How does an antibody hold a patch where greasy side chains sit among charged ones? The site on this DUF2849 domain-containing protein mixes leucines and isoleucines with lysines and acidic residues, across loops, a helix and some strand. Burying the first group tends to pay, while burying the second can be costly.

Target: MKSPQVITANRLKDGDVVYLTPENKWSEKIDDAIVARSDEDIAAFMTIAKQAIKDLEIIDPYEFDVEHSGKELKPISMREIIRAAGPTIRRDLGKQARNE

Starting antibody Fv: VH: QVHLEESGGGLVKPGGSLRLSCVASGFTFSDYVMSWIRQAPGKGLEWLSYISSSGNTISNADSMKGRFTISRDNARSSLYLQVHSLRVEDTAVYYCARILFDESLVEYYFDHWGQGTLVTVSS VL: QSALTQPPSASGTPGQRVTISCSGSSSNIDGRRVHWYQQLPGTAPKLLIYSDNNRPSGVPDRFSGSRSGTSASLAISGLRSEDEADYYCAAKSLLPVRFVFGTGTKVTVL

The predicted pose of the binder on its target:
Amino acid sequence: MKSPQVITANRLKDGDVVYLTPENKWSEKIDDAIVARSDEDIAAFMTIAKQAIKDLEIIDPYEFDVEHSGKELKPISMREIIRAAGPTIRRDLGKQARNE
Amino acid sequence: QVHLEESGGGLVKPGGSLRLSCVASGFTFSDYVMSWIRQAPGKGLEWLSYISSSGNTISNADSMKGRFTISRDNARSSLYLQVHSLRVEDTAVYYCARILFDESLVEYYFDHWGQGTLVTVSS
Amino acid sequence: QSALTQPPSASGTPGQRVTISCSGSSSNIDGRRVHWYQQLPGTAPKLLIYSDNNRPSGVPDRFSGSRSGTSASLAISGLRSEDEADYYCAAKSLLPVRFVFGTGTKVTVL
């Protein structure tokens, strides 16, 4: 059985780590991400990501494996856990450090 | 065959406002990221802003600081720049430009430019 | 706003080779592509070289570009009177991404 996947990228205007949403937008919150359940879903989502590159919105899109923990999405790999919580080019220390 | 035609420039007093327009033809306007660039008399080129093909993503140079607003109307194949609180240093030719995406290199450059519209800010 | 540094002028006689430098920093040139624009007197800029060394259709092969580290160069071989123009390099700055132009070089044909 194939693990569910999400699409991540870096947003060009600020460098933040972002995730593709069901509204075909890009969110800093992994829990907003649309979940791919098949190779067909990935192909469709990557087509959306290619258009976002053309539009100067994001760069370096790729899929990665997640698992559900209740309503939360948790990356399987340490790299993606760090990216989801990691630093930004903004003054904040990271997404989890924001008090917004 | 690609054509960009700016309009809306003119003489305005400091503190005034103008709305610059750019009408596109010869290509599918709604497929392209569009941009404004300006050039003060005797000076170099300064990028101001771009707007994504759908209008959903906007990026502005720091010099715009909320005084300039980019927008587009895809049904009219038109790009706009609303300029407020004009200052003498905003005197420039304002150019409309199309951004071409080069997929093979993941690069962006201004492949077509309009002729420009002159904004003169003088008391 | 950050700019790429170019010499303010360059000159040559017909047939000579003229080069124009474009100096940047690791935030805008190093590891990124440089584009060049030609602005003939009284006209809008026009794309001359894209992505370091590529010529659009209609640009003669006597125009060439290169990039190394934080510097780029435009060369005009076989200089002609119609090459008298202002030349601008351009690149994207690093995060946040901004489009940045060089300070411009006026080429004079003697």

All structures and binding effects here are computational predictions, with no experimental measurement behind them. Numbering is sequential along each chain. Antibody residues are marked VH or VL, and unmarked residues belong to the target. Each variant is built on and compared with the running best, initially the starting design.

Problem: Does VH F101D with VL L95M/V97L reduce predicted binding?

Solution: Yes, sharply. In the starting design, VH Phe101 in CDR-H3 rests on Ile53 and Lys54. In CDR-L3, VL Leu95 touches Gly15, while VL Val97 lies against Leu12 and shares a backbone hydrogen bond with it. The variant has no reliable pose, and we cannot divide the blame among simultaneous replacements.

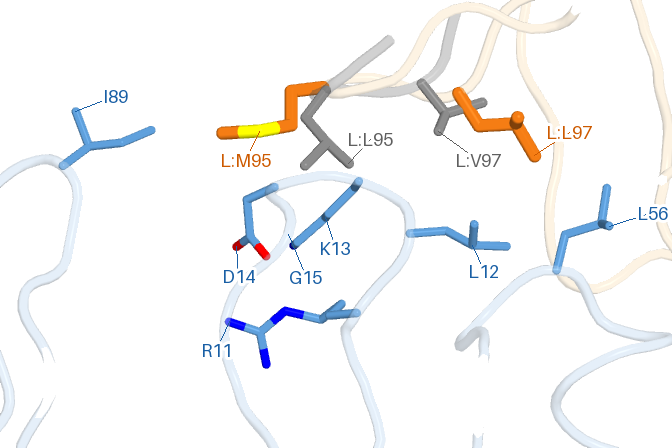
VL L95M/V97L near target Leu12, Lys13 and Gly15, with old side chains gray, new ones orange and target residues blue. In every panel, a dashed line is a polar contact in that particular model; the discussion ignores those that don't recur across predictions.

Problem: Does VL P96D leave predicted binding unchanged?

Solution: Yes, essentially. This CDR-L3 proline leans on Lys13, whereas aspartate only grazes it and forms no salt bridge. Elsewhere, VH Ser53 gains a hydrogen bond to Gln51 and VH Tyr50 loses one to the Leu56 backbone, so the changes may cancel. Proline stays.

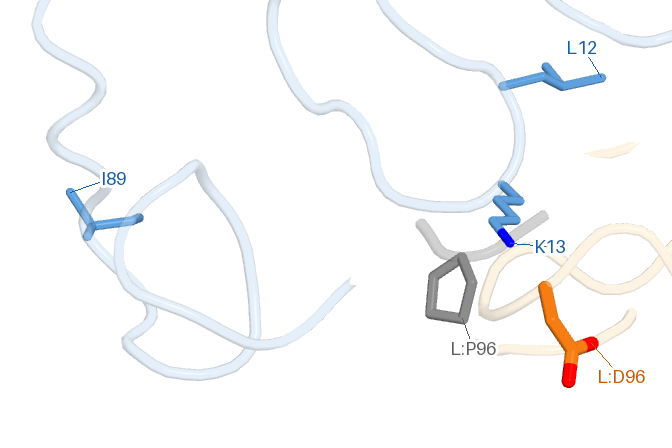
VL P96D beside target Leu12, Lys13 and Ile89.

Problem: Does VH D31F/I99S with VL V97N compromise modelled recognition of the target?

Solution: Yes, severely. VH Asp31 in CDR-H1 hardly reaches Lys54, but VH Ile99 in CDR-H3 presses on Leu56, and VL Val97 on Leu12. Making both hydrophobic contacts polar plausibly hurts, though no convincing pose emerges and no replacement is isolated.

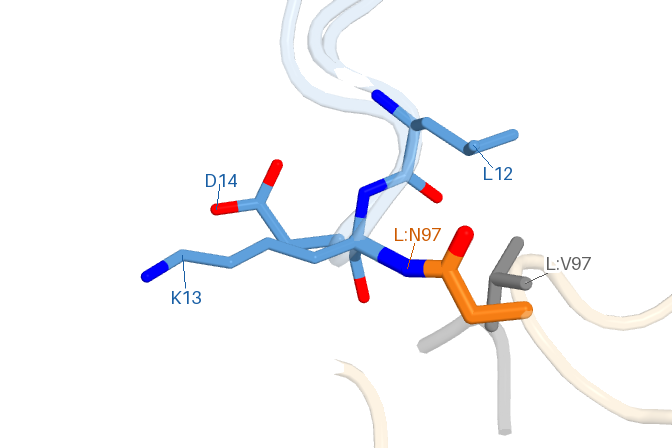
VL V97N beside target Leu12, Lys13 and Asp14.

Problem: Up, down, or flat: predicted binding after VH Y108M?

Solution: Far down. This CDR-H3 tyrosine covers Leu56 and hydrogen-bonds to the Ile53 backbone. Methionine offers neither a flat ring nor a hydroxyl, which may be why the variant cannot be placed with confidence.

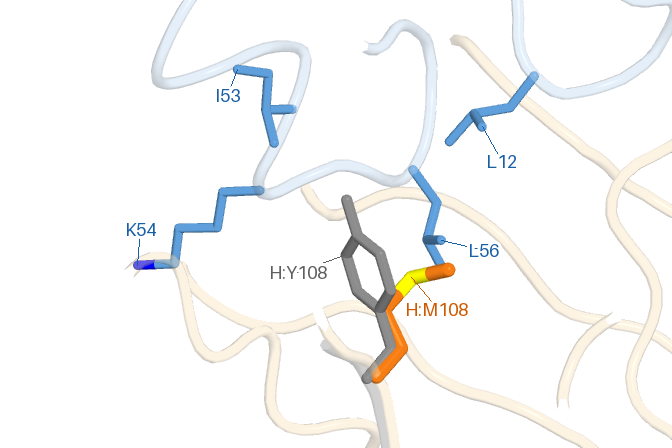
VH Y108M laid onto the earlier design's pose, near target Leu12, Ile53, Lys54 and Leu56.

Problem: May I ask whether VH F101D alone is bad news for predicted binding?

Solution: Yes, very bad news. The phenylalanine's contacts with Ile53 and Lys54 give way to an uncertain pose. A short carboxylate is probably uncomfortable against Ile53 and near Asp55, despite the neighbouring lysine. This replacement could by itself account for the first variant's drop.

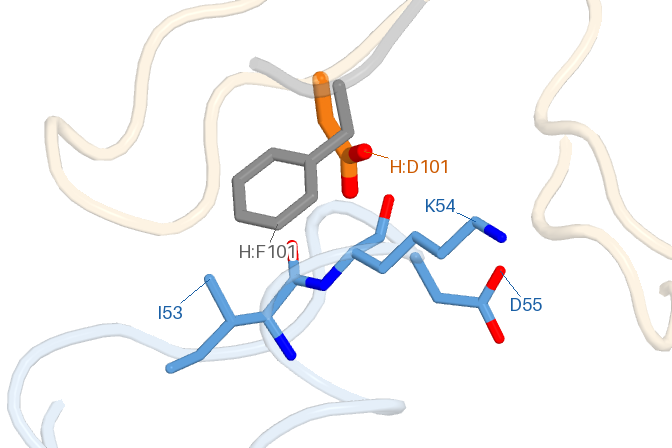
VH F101D laid onto the earlier design's pose, near target Ile53, Lys54 and Asp55.

Problem: Quick check on VH Y108V: a predicted gain, loss, or wash?

Solution: A loss, again without a dependable pose. Valine cannot reproduce the tyrosine's hydrogen bond to Ile53 and is probably too short to cover Leu56.

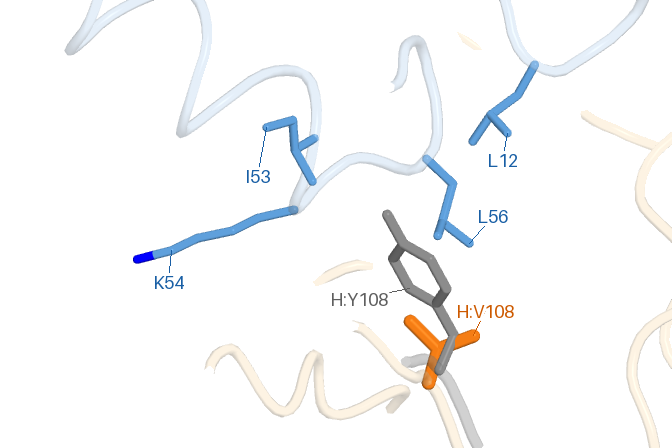
VH Y108V near target Leu12, Ile53, Lys54 and Leu56.

Problem: Does VL F99Y reduce predicted binding?

Solution: Yes, greatly. VL Phe99 in CDR-L3 sits against Leu56, and adding just a hydroxyl leaves the complex without a credible pose. The likely reading is a snug, nonpolar spot with no room or partner for that group.

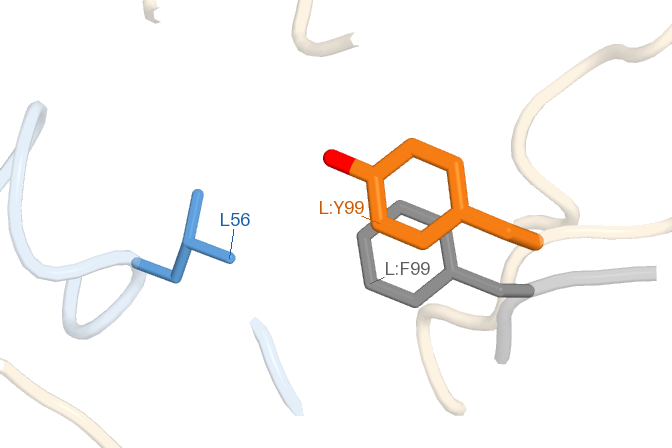
VL F99Y beside target Leu56.

Problem: Does VL L95I leave predicted binding unchanged?

Solution: Yes, roughly. Leucine touches Gly15, while isoleucine keeps no lasting contact with the target, so that touch seems to be worth little. Leucine stays.

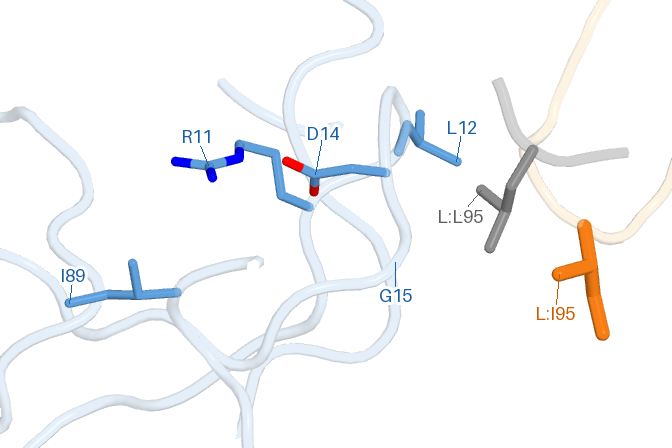
VL L95I near target Leu12, Asp14 and Gly15.

Problem: Does VL V97T compromise modelled recognition?

Solution: No, recognition improves, and this becomes the running best. Threonine has valine's branched shape and keeps both the Leu12 contact and the backbone hydrogen bond. VL Leu95 now also reaches Leu12. The new hydroxyl may suit this polar loop, but it shows no bond of its own here, so the contacts explain the gain only partly.

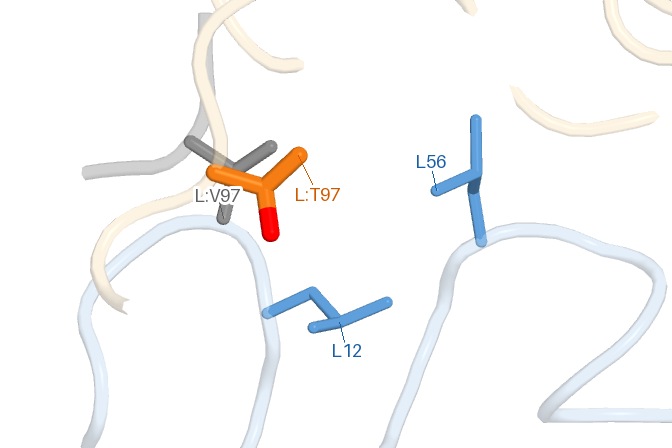
VL V97T near target Leu12 and Leu56.

Problem: Up, down, or flat: predicted binding after VH Y50F?

Solution: Down. In CDR-H2, phenylalanine still lies against Leu56 but lacks the hydroxyl that bonds to its backbone. Contacts also vanish between VH Thr57 and Glu57, VL Leu95 and Leu12, and VL Pro96 and Asp14. The hydroxyl may help seat the whole interface, although VL P96D lost this bond without a net penalty.

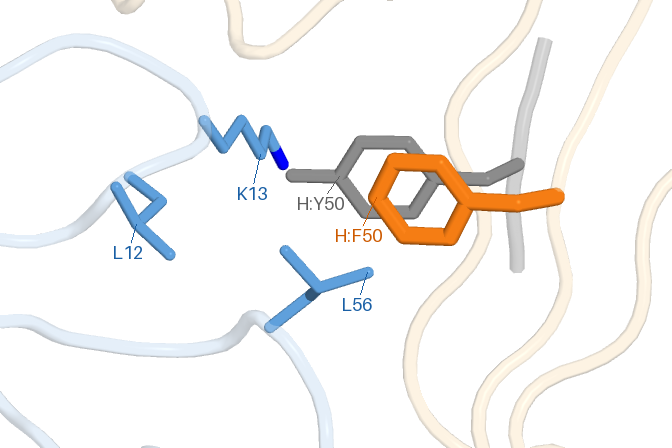
VH Y50F near target Leu12, Lys13 and Leu56.

Problem: Would you mind telling me whether VH I58L is bad news for predicted binding?

Solution: It is neither good nor bad. Both side chains at this CDR-H2 position merely brush Lys13, so their branching probably matters little. Isoleucine stays.

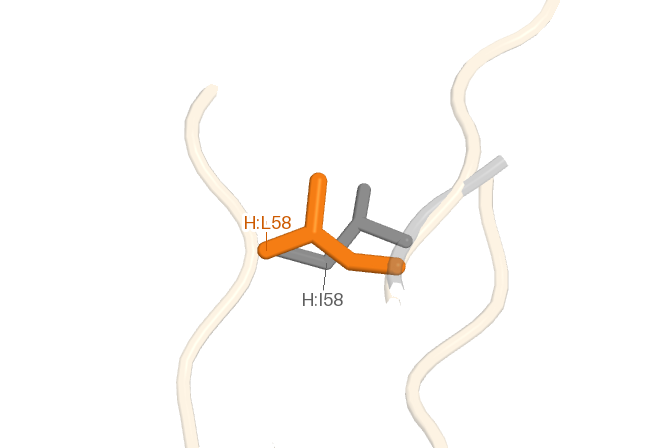
VH I58L, with no target residue close enough to be drawn.

Problem: Quick check on VH Y108L: a predicted gain, loss, or wash?

Solution: A large loss, with no trustworthy pose. Like methionine and valine, leucine is hydrophobic, and that is apparently not enough to replace tyrosine against Leu56 and the Ile53 backbone. These variants do not separate the ring's role from the hydroxyl's.

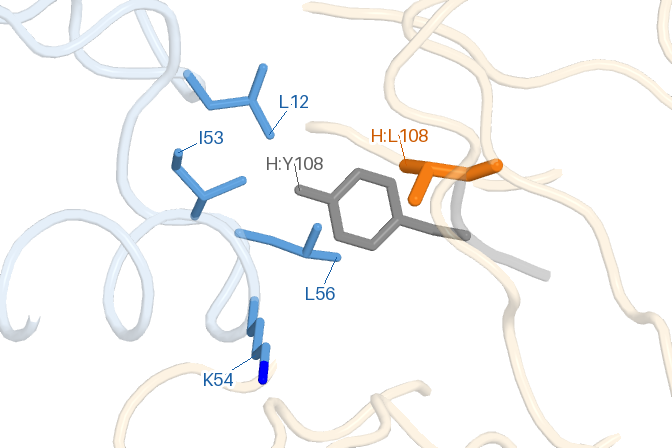
VH Y108L near target Leu12, Ile53, Lys54 and Leu56.

Problem: Does VH V106E with VL K92L/L95W reduce predicted binding?

Solution: No, it increases it, and all three replacements enter the running best. VL Leu95 touched Leu12 and Ile59. Tryptophan keeps both, spreads over Asn10, Asp14 and Gly15, and hydrogen-bonds to the Leu12 backbone. VL Leu92 only skims Leu56, where lysine had no stable contact. In CDR-H3, VH Val106 scarcely met Ile53, and the glutamate now puts like charge near Asp60. VL Thr97 loses its backbone-to-backbone bond with Leu12 but picks up Lys13. The broad indole looks the likeliest contributor, though this variant cannot establish that.

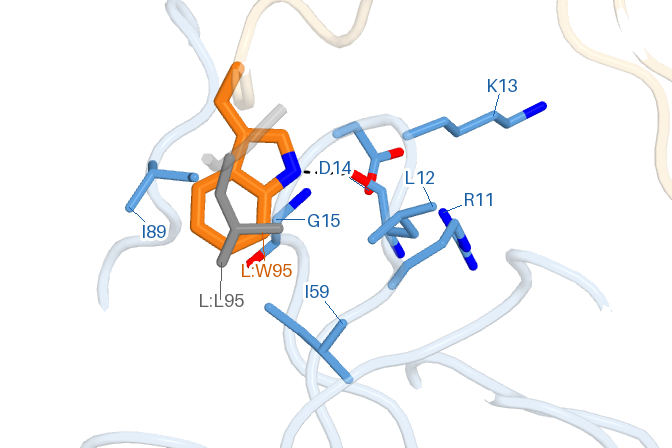
VL L95W among target Leu12, Asp14, Gly15, Ile59 and Ile89.

Problem: Does VH F101P leave predicted binding unchanged?

Solution: No, it goes up, giving a new running best. Proline gives up the phenylalanine's contact with Ile53 and keeps Lys54. Meanwhile VH Glu103 settles against Lys54 in a salt bridge, and the VH Ile58 backbone hydrogen-bonds to Lys13. Proline restricts the backbone, so it may hold CDR-H3 in a shape that presents the glutamate well.

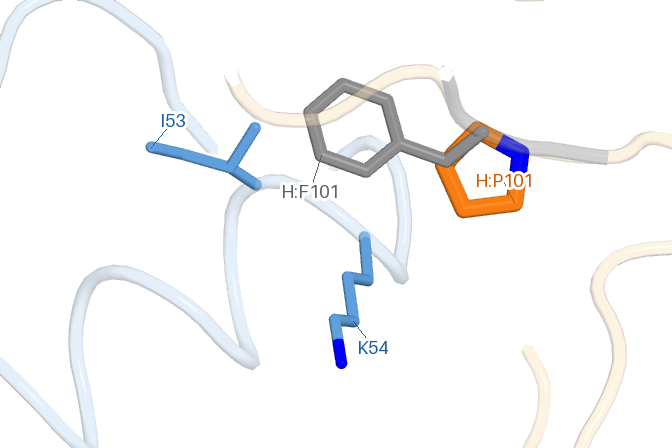
VH F101P beside target Ile53 and Lys54.

Problem: Does VL W95L compromise modelled recognition?

Solution: Yes, badly. Tryptophan spans Asn10, Leu12, Asp14, Gly15, Ile59 and now Ile89, and bonds to the Leu12 backbone. Leucine manages only a faint touch on Asp14, and the salt bridge from VH Glu103 to Lys54 disappears too. This reversal isolates the tryptophan as a major contributor, probably because neither leucine nor isoleucine can cover so wide a surface.

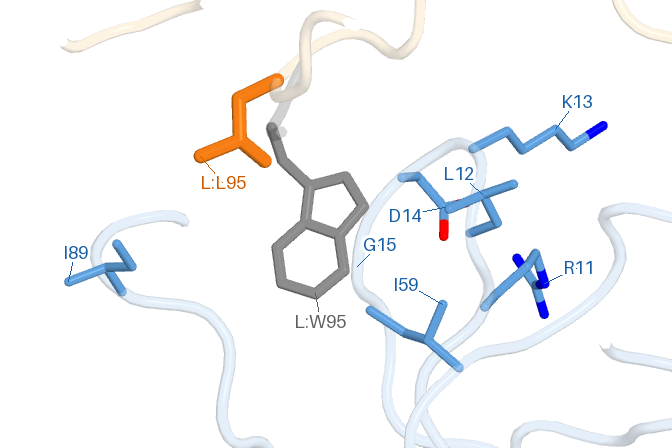
VL W95L among target Leu12, Asp14, Gly15, Ile59 and Ile89.

Problem: Up, down, or flat: predicted binding after VH P101Q?

Solution: About flat, so proline stays. Glutamine keeps Lys54, adds Ile53 and hydrogen-bonds to the Lys54 backbone. Against that, VH Glu103 no longer nestles against Lys54, and VH Tyr108 leaves Leu12. Proline's rigidity thus seems dispensable. A polar group is tolerated too, suggesting that aspartate's trouble was its charge or short reach.

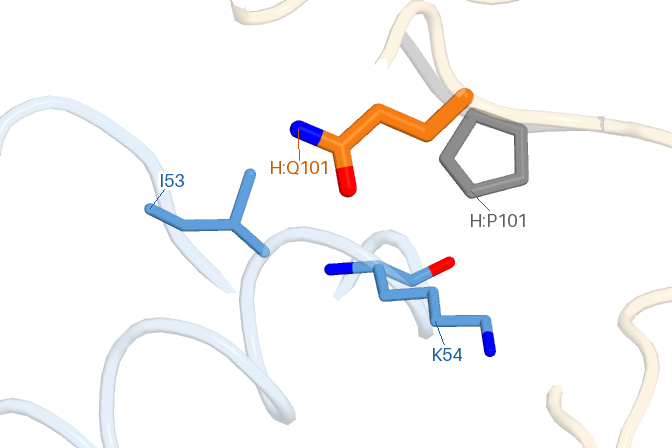
VH P101Q beside target Ile53 and Lys54.

Problem: May I ask whether VL T97I is bad news for predicted binding?

Solution: Yes, it is. In the running best, threonine touches Lys13 and hydrogen-bonds to the backbones of Leu12 and Lys13. Isoleucine contacts both residues but makes neither bond. Together with threonine's earlier advantage over valine, this suggests the loop prefers a small hydroxyl side chain to a purely greasy one.

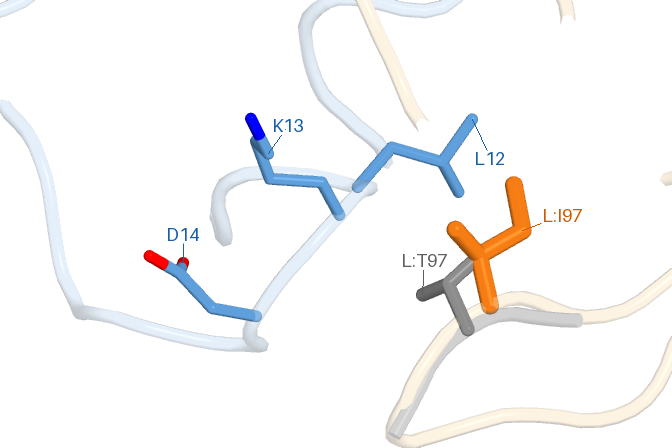
VL T97I beside target Leu12, Lys13 and Asp14.

The overall best carries VH F101P/V106E and VL K92L/L95W/V97T. It is predicted to bind far better than the starting design, with a confidently modelled interface.

Final design: VH: QVHLEESGGGLVKPGGSLRLSCVASGFTFSDYVMSWIRQAPGKGLEWLSYISSSGNTISNADSMKGRFTISRDNARSSLYLQVHSLRVEDTAVYYCARILPDESLEEYYFDHWGQGTLVTVSS VL: QSALTQPPSASGTPGQRVTISCSGSSSNIDGRRVHWYQQLPGTAPKLLIYSDNNRPSGVPDRFSGSRSGTSASLAISGLRSEDEADYYCAALSLWPTRFVFGTGTKVTVL

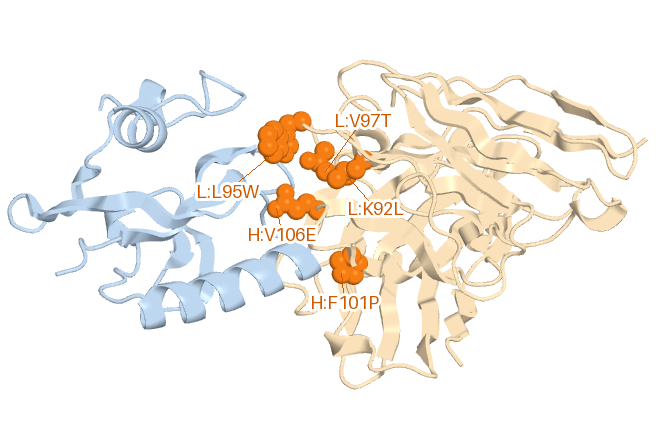
The final complex, with the target pale blue, the antibody pale orange and side chains that differ from the start as orange spheres.

So what does this target want? The predictions favor a hydrophobic collar around Leu56, formed by VH Val33, Tyr50, Ile99 and Tyr108 and VL Phe99, with the two tyrosines also bonding to target backbone. Around Leu12 they favor a large indole at VL 95 and a small hydroxyl side chain at VL 97. Near Lys54 they favor proline or glutamine at VH 101, with VH Glu103 supplying a salt bridge. VH Ser53 and Thr57 add hydrogen bonds to Asp55 and Glu57, though neither was varied.

The predictions argue against aliphatic residues at VH 108, aspartate at VH 101, removing the hydroxyl at VH 50 or adding one at VL 99, shrinking VL Trp95 to leucine, and isoleucine at VL 97. VL 96 and VH 58 each tolerate the one replacement tried. VL Leu92 and VH Glu106 were never tested alone, and the glutamate's value is especially uncertain: in the final model it touches Ile53 and Ile59 and bonds to the Asp60 backbone, yet sits close to that residue's negative charge.